Interviewer: This site pairs an exposed strand edge, whose backbone can form hydrogen bonds, with greasy side chains and acidic neighbours. A binder has to cover the grease without stranding polar groups away from water. The target is the OCT domain of the GTPase Obg from Ureaplasma urealyticum serovar 10: TPKNKELDKTIKIVKVDDHFFEVFGEYLKYWVHRIPLKTQDNLIRFNQKLQSINFNQQLLQAGAIAGDSIKIYDITLEFEE

The starting minibinder has 69 residues: MKIYESKGVSLWIDENGNPLEIVAISKPLEWEDPEEEIEKIAKAFEKMGVSPKYVKRVKKFLLKILANQ

Backbone model:
């Protein structure tokens, strides 16, 4: 069907420790493994995927603040509001 | 944009000198002596011309990852 490529965009956010969160979800798992963060274009592409699911807003609602670490499968990034 | 990379850790800085992203791939954090490797990464970034402010920020970021292994 046309929607076979539409991944579930919901995410689960777990606070692992003070200032450290882990994020799970099919959509992010798929793109983390397919967008190697080695070029400017791919960094932009990956951040666009985060924006598409309101990633920052969901992390803020979960209690994240700027400077916290966010692990998404094989990568860890520093949260920025 | 400039990309500084050492041992699976990257610092992305825009054309205005502002940090865009700090990213670490999990495997580099399996080092035998992680604190020593973090200091080596910091020195490598210094030699590449990364300002002390951002070197300090990268070190803090890596220490948090180490604390949550």
């Amino acid at each position: 069907t046309p929607k076979n490529k539409e991944l579930d965009k919901t995410i689960k956010i777990v606070k692992v420790d003070d200032h450290f969160f882990e994020v799970f979800g099919e959509y992010l798992k798929y793109w983390v493994h397919r967008i190697p963060l080695k070029t400017q274009d791919n960094l932009i592409r990956f951040n666009q995927k985060l924006q598409s699911i309101n990633f920052n807003q969901q992390l803020l609602q979960a209690g994240a603040i700027a400077g916290d670490s966010i692990k998404i499968y094989d990568i860890t990034l520093e949260f920025e509001e | 944009m400039k990309i500084y990379e050492s041992k699976g850790v990257s610092l992305w800085i825009d054309e205005n000198g502002n940090p865009l992203e700090i990213v670490a791939i999990s495997k580099p954090l399996e080092w035998e002596d992680p604190e020593e490797e973090i200091e080596k990464i910091a020195k490598a970034f210094e030699k590449m011309g990364v300002s002390p402010k951002y070197v300090k920020r990268v070190k803090k970021f890596l220490l948090k990852i180490l604390a949550n292994q």

How do they meet?

Designer: Every structure and outcome here is computed, with nothing measured experimentally. The binder's third strand pairs with the target's backbone at Asp74, Thr76 and Glu78. Its second helix lies against that same stretch, while its Trp12 rests on the target's patch around Leu37 and Leu43.

Interviewer: Does A24Y+F61N+N68W leave the target more firmly bound?

Designer: No, far less firmly, by prediction. Originally, binder Ala24 pairs with target Thr76, Phe61 covers target Thr76, Leu77 and Glu78, and Asn68 meets target Asp17 and Phe20. The variant has no reliable placement, so no single edit can be blamed.

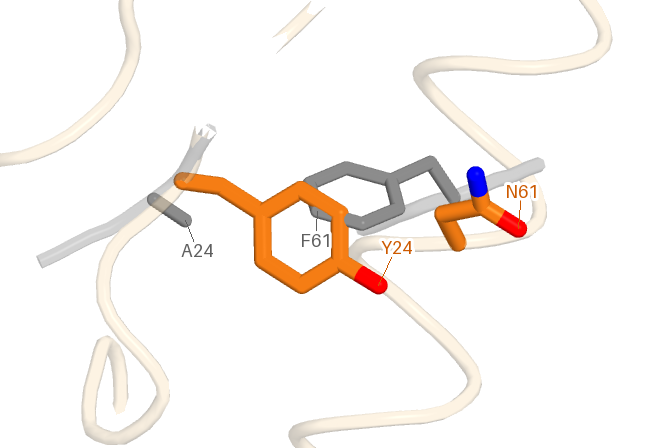
F61N and A24Y, with the old binder overlaid on the new pose, old side chains gray and new ones orange; target residues, blue in close-ups, are too distant to appear. These views use one predicted model apiece and draw its polar contacts as dashes; only those that persist from model to model count as bonds in the text.

Interviewer: Does R57N make the binder stick better?

Designer: No, predicted binding is worse. Binder Arg57 forms a salt bridge with target Glu78, and the pose becomes uncertain without it. Short, neutral asparagine probably cannot replace that attraction.

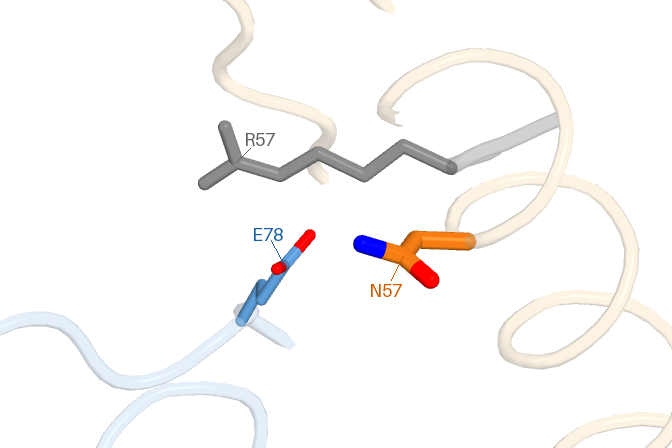
R57N with target Glu78.

Interviewer: Is the F61R variant a stronger binder than the start?

Designer: No, it is predicted to be far weaker, with no dependable pose. The binder loses the ring lying over target Thr76 to Glu78, which suggests that this spot prefers nonpolar cover to a charge, despite the acid nearby.

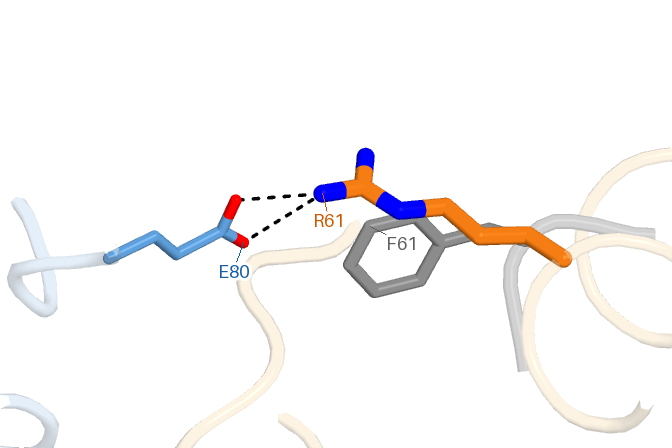
F61R with target Glu80, the old binder overlaid on the new pose.

Interviewer: Tell me whether A24D gains or loses affinity.

Designer: It loses predicted affinity, so the starting design stays. Binder Ala24 bonds to target Thr76 through its backbone. Aspartate could do that too, yet its placement is uncertain; perhaps its charge sits badly beside an already acidic strand.

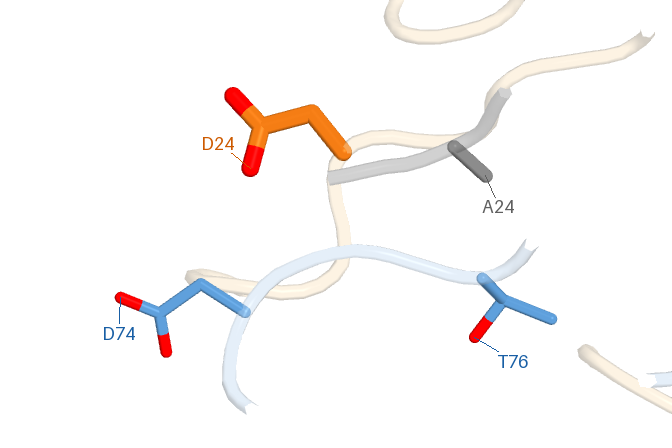
A24D with target Asp74 and Thr76.

Interviewer: S10I+V23I+F61L: keep or toss?

Designer: Keep; predicted binding improves greatly, making this the best design so far. Binder Ile23 rests against target Leu37 and Ile75, which valine only grazes. Ile10 brushes target Leu37, Lys38 and Leu43, where serine has no lasting contact, and Leu61 narrows the ring's footprint to target Thr76. Elsewhere, binder Ile3 gains target Gln40 and Leu43, while Trp12 trades target Leu37 and Thr39 for Ile44. A better nonpolar fit is plausible, but the edits share the credit.

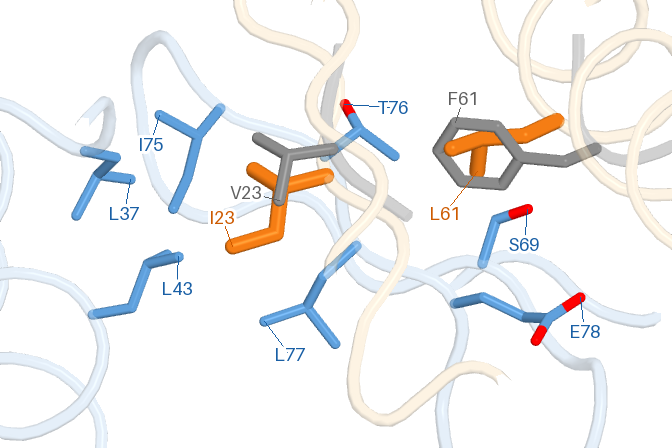
F61L and V23I with target Leu37, Ile75, Thr76 and their neighbours.

Interviewer: Verdict on adding I10E+E21F+A24D?

Designer: Strongly detrimental in the prediction, with no trustworthy pose. The binder gives up Glu21, which hydrogen-bonds to target Asn47, and puts acids where it faces target Leu37 and Thr76. A24D is unfavourable alone in the starting design, so it probably contributes.

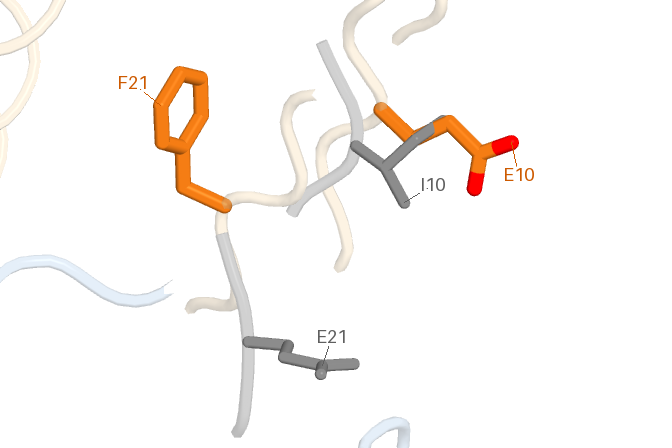
E21F and I10E, the old binder overlaid on the new pose, with no target residue near enough to draw.

Interviewer: I'm curious whether E5D+I22S+A24Q holds the target more firmly.

Designer: No, the expected hold is far weaker. Beforehand, binder Glu5 grazes target Lys38, while Ile22 and Ala24 pair with target Glu78 and Thr76. No clear pose emerges afterwards. Branched isoleucine favours strands and also leans on target Glu78, so serine may undermine both shape and packing.

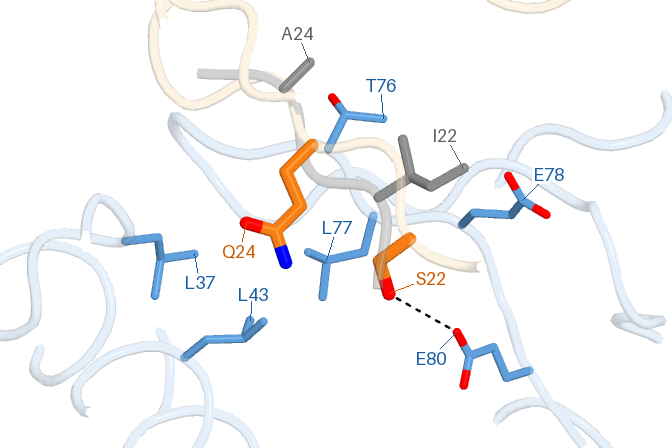
A24Q and I22S with target residues including Thr76, Leu77 and Glu78.

Interviewer: Does I3N+E21W+N68L help it stick?

Designer: No, modelled binding worsens. Binder Trp21 spreads over target Leu43, Asn47, Leu50 and Leu77, replacing glutamate's hydrogen bond, and Leu68 reaches target Asp17 as well as Phe20. Asn3 swaps isoleucine's packing against target Thr39, Gln40 and Leu43 for a bond to the target's Lys38 backbone. The added contacts apparently fail to repay those lost.

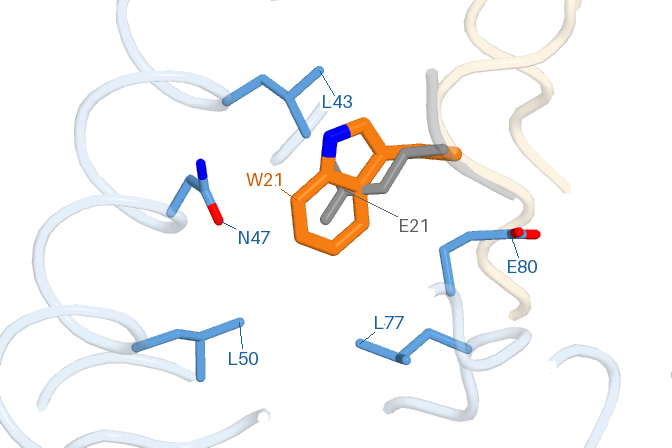
E21W with target Leu43, Asn47, Leu50, Leu77 and Glu80.

Interviewer: Is M1H stronger than the best design so far?

Designer: No, probably weaker, as computed. Either residue at the binder's tip lies against target Gln40, and binder Ile25 even gains contact with target Leu37 and Ile75. The contacts do not explain this one.

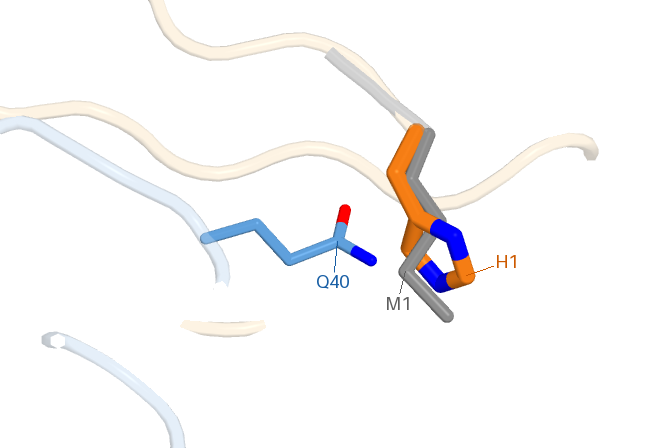
M1H with target Gln40.

Interviewer: Does I10S+E21G+L61F gain or lose affinity?

Designer: It loses a great deal of predicted affinity. Binder Phe61 regains its broad contact with target Thr76 to Glu78, but Ser10 has no steady partner and Gly21 drops the bond to target Asn47. Binder Ile3 also leaves target Gln40 and Leu43. I infer a looser grip on the target's helix, possibly compounded by flexible glycine in a strand.

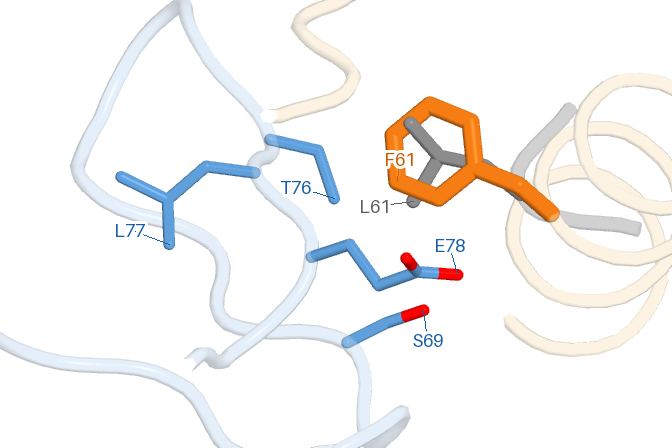
L61F with target Ser69, Thr76, Leu77 and Glu78.

Interviewer: E5W+K27R+R57Y: keep or toss?

Designer: Toss; predicted binding is far worse, and the binder docks differently. Its position 5, formerly just brushing target Lys38, now pairs with target Thr76 and Glu78 and lays tryptophan across the greasy patch. The salt bridges from binder Lys27 to target Asp74 and Arg57 to target Glu78 vanish. One well-packed residue need not mean a better interface.

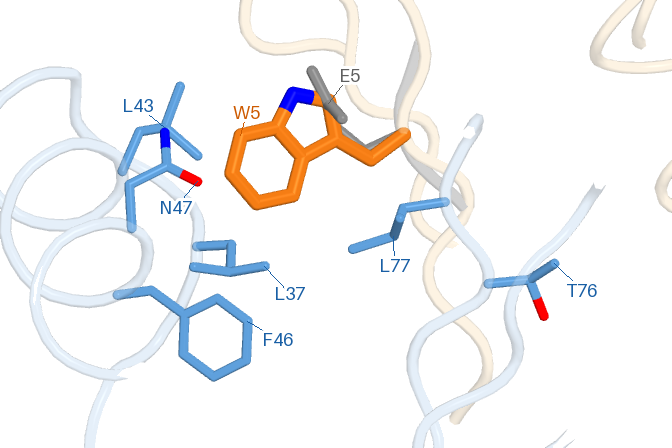
E5W with target residues including Leu37, Leu43 and Phe46, the old binder overlaid on the new pose.

Interviewer: Verdict on I10E+L20F+L61F?

Designer: Very detrimental, by prediction. Before the edits, binder Ile10 skims target Leu37 and Leu43, Leu20 grazes target Glu80, and Leu61 covers target Thr76. The new placement is too uncertain to read, though a charge beside those target leucines could be costly.

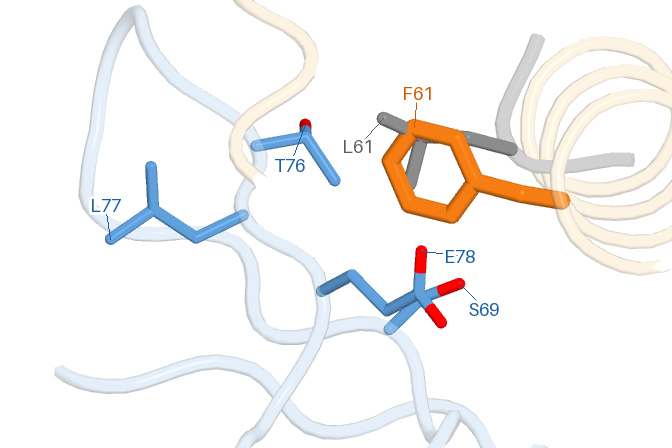
L61F beside target Ser69 and Thr76 through Glu78.

Interviewer: Does P19V leave the target more firmly bound?

Designer: Yes, more firmly in the model, and it carries forward. Neither residue in this binder loop touches the target steadily, so direct contact offers no explanation. Removing proline's backbone constraint might help the adjoining strand settle.

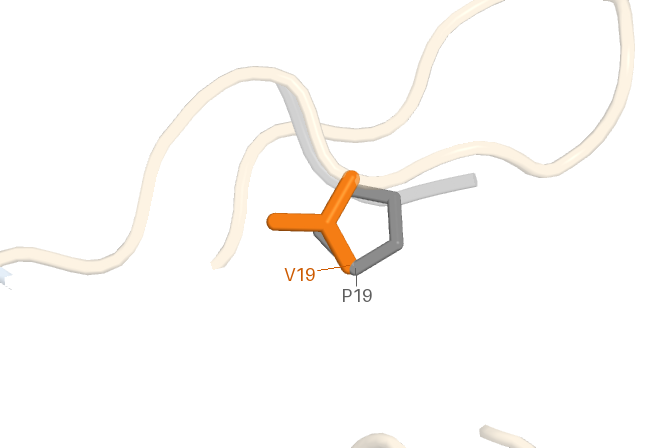
P19V, with no target residue near enough to draw.

Interviewer: Does adding I10E+R57E+L61F make it stick better?

Designer: No, predicted binding falls sharply and the pose changes. Binder Arg57 by now bridges to both Glu78 and Glu80 on the target, which would presumably repel a glutamate there. Neither binder Glu57 nor Phe61 keeps a steady contact, although Glu10 lies against target Leu37.

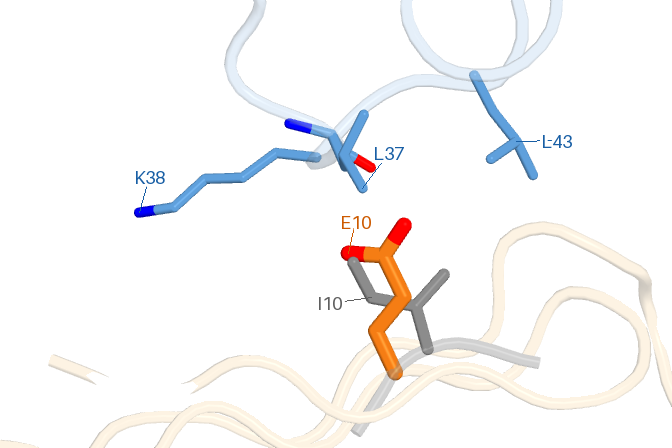
I10E with target Leu37, Lys38 and Leu43.

Interviewer: Is the N68S variant stronger?

Designer: No, about equivalent in the prediction, so binder Asn68 stays. Serine rests against target Phe20 too, suggesting that this contact does not need the amide.

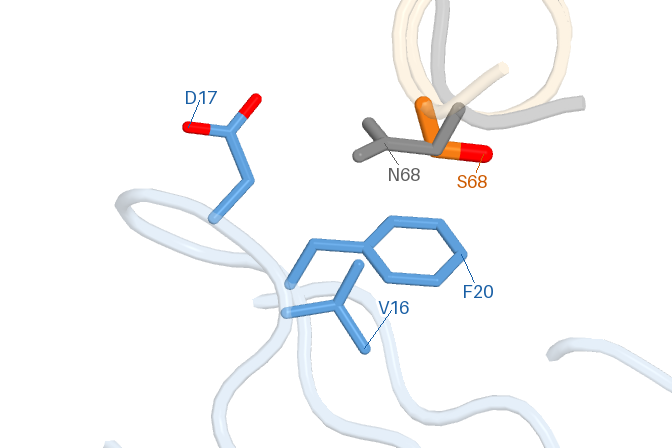
N68S with target Val16, Asp17 and Phe20.

Interviewer: Tell me whether I23V+A24N+K64E gains or loses affinity.

Designer: It loses computed affinity and sits differently. Binder position 23 moves from target Leu37 and Ile75 to Lys38, and Asn24 lacks the pairing with target Thr76. Glu64 loses lysine's bond to the target's Asp18 backbone and its contacts with target His19, Phe20 and Ser69. Glutamate cannot donate to a backbone carbonyl, which may be part of the cost.

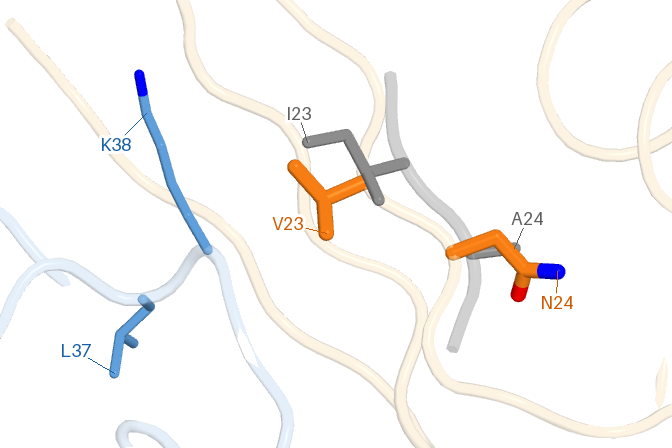
I23V and A24N with target Leu37 and Lys38, the old binder overlaid on the new pose.

Interviewer: I3N+I22Y+K64S: keep or toss?

Designer: Toss; expected binding is far worse, with no convincing pose. The edits disturb separate footholds: binder Ile3 near target Leu43, Ile22 on target Glu78, and Lys64 around target Phe20. Asparagine and serine may be too polar or short to substitute, but the effects cannot be separated.

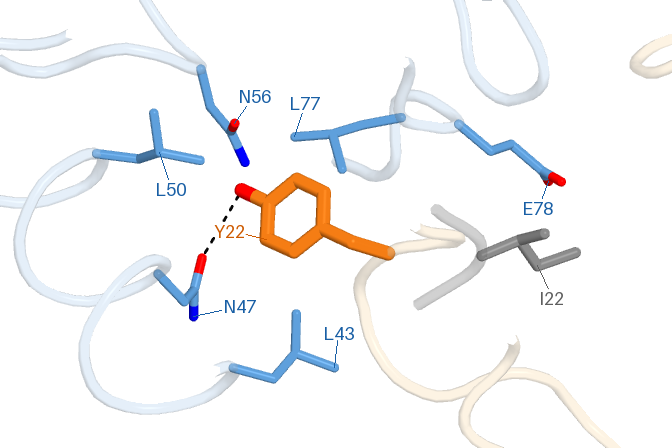
I22Y with target residues including Leu43, Leu77 and Glu78.

Interviewer: Verdict on S26V+A42L+K64R?

Designer: Beneficial, as predicted, and all three carry forward. Binder Arg64 keeps lysine's contacts with target His19, Phe20 and Ser69, but bonds to the target's backbone at Gly67 instead of Asp18. Val26 brushes target Asp74, where serine by now has no steady contact, and binder position 42 has none either way. Binder Ile25 and Leu61 gain packing on target Leu37 and Thr76, respectively. Arginine's reach may help, but no variant isolates it.

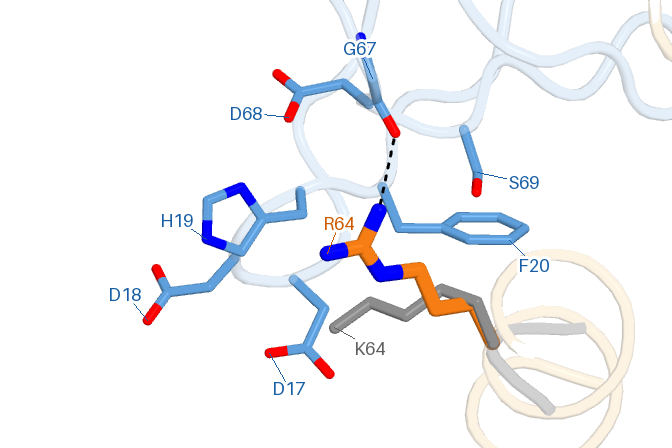
K64R with target residues including Asp18, His19, Phe20, Gly67 and Ser69.

Interviewer: Which design comes out best overall?

Designer: The one carrying S10I+P19V+V23I+S26V+A42L+F61L+K64R, predicted to bind far better than the start: MKIYESKGVILWIDENGNVLEIIAIVKPLEWEDPEEEIEKILKAFEKMGVSPKYVKRVKKLLLRILANQ

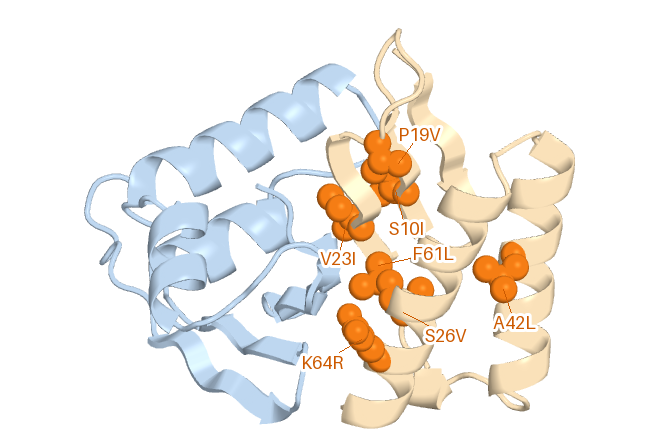
The final complex, target pale blue and binder pale orange, with side chains that differ from the start as orange spheres.

Interviewer: What does this target want from a binder?

Designer: The predictions favour a paired strand flanked by aliphatic side chains. Binder Ile22 and Ala24 supply the backbone bonds to target Glu78 and Thr76. Binder Ile23 and Ile25 cover target Leu37 and Ile75, with Ile10 joining them on that leucine. Binder Ile3 and Trp12 hold the target's helix around Gln40 and Leu43, while binder Leu61 and Ile65 cover target Thr76.

Around that core, they favour polar side chains with reach: binder Glu21 for target Asn47, Arg57 for target Glu78 and Glu80, and Arg64 for the target's Gly67 backbone. Binder position 68 tolerates serine, and valine beats proline at binder position 19 without any steady contact.

They argue against aspartate at binder position 24, arginine at 61, and losing the positive charge at 57. Glutamate at 10, asparagine at 3 and added aromatic bulk on the strands also fare poorly, though only alongside other edits, so those warnings are less certain.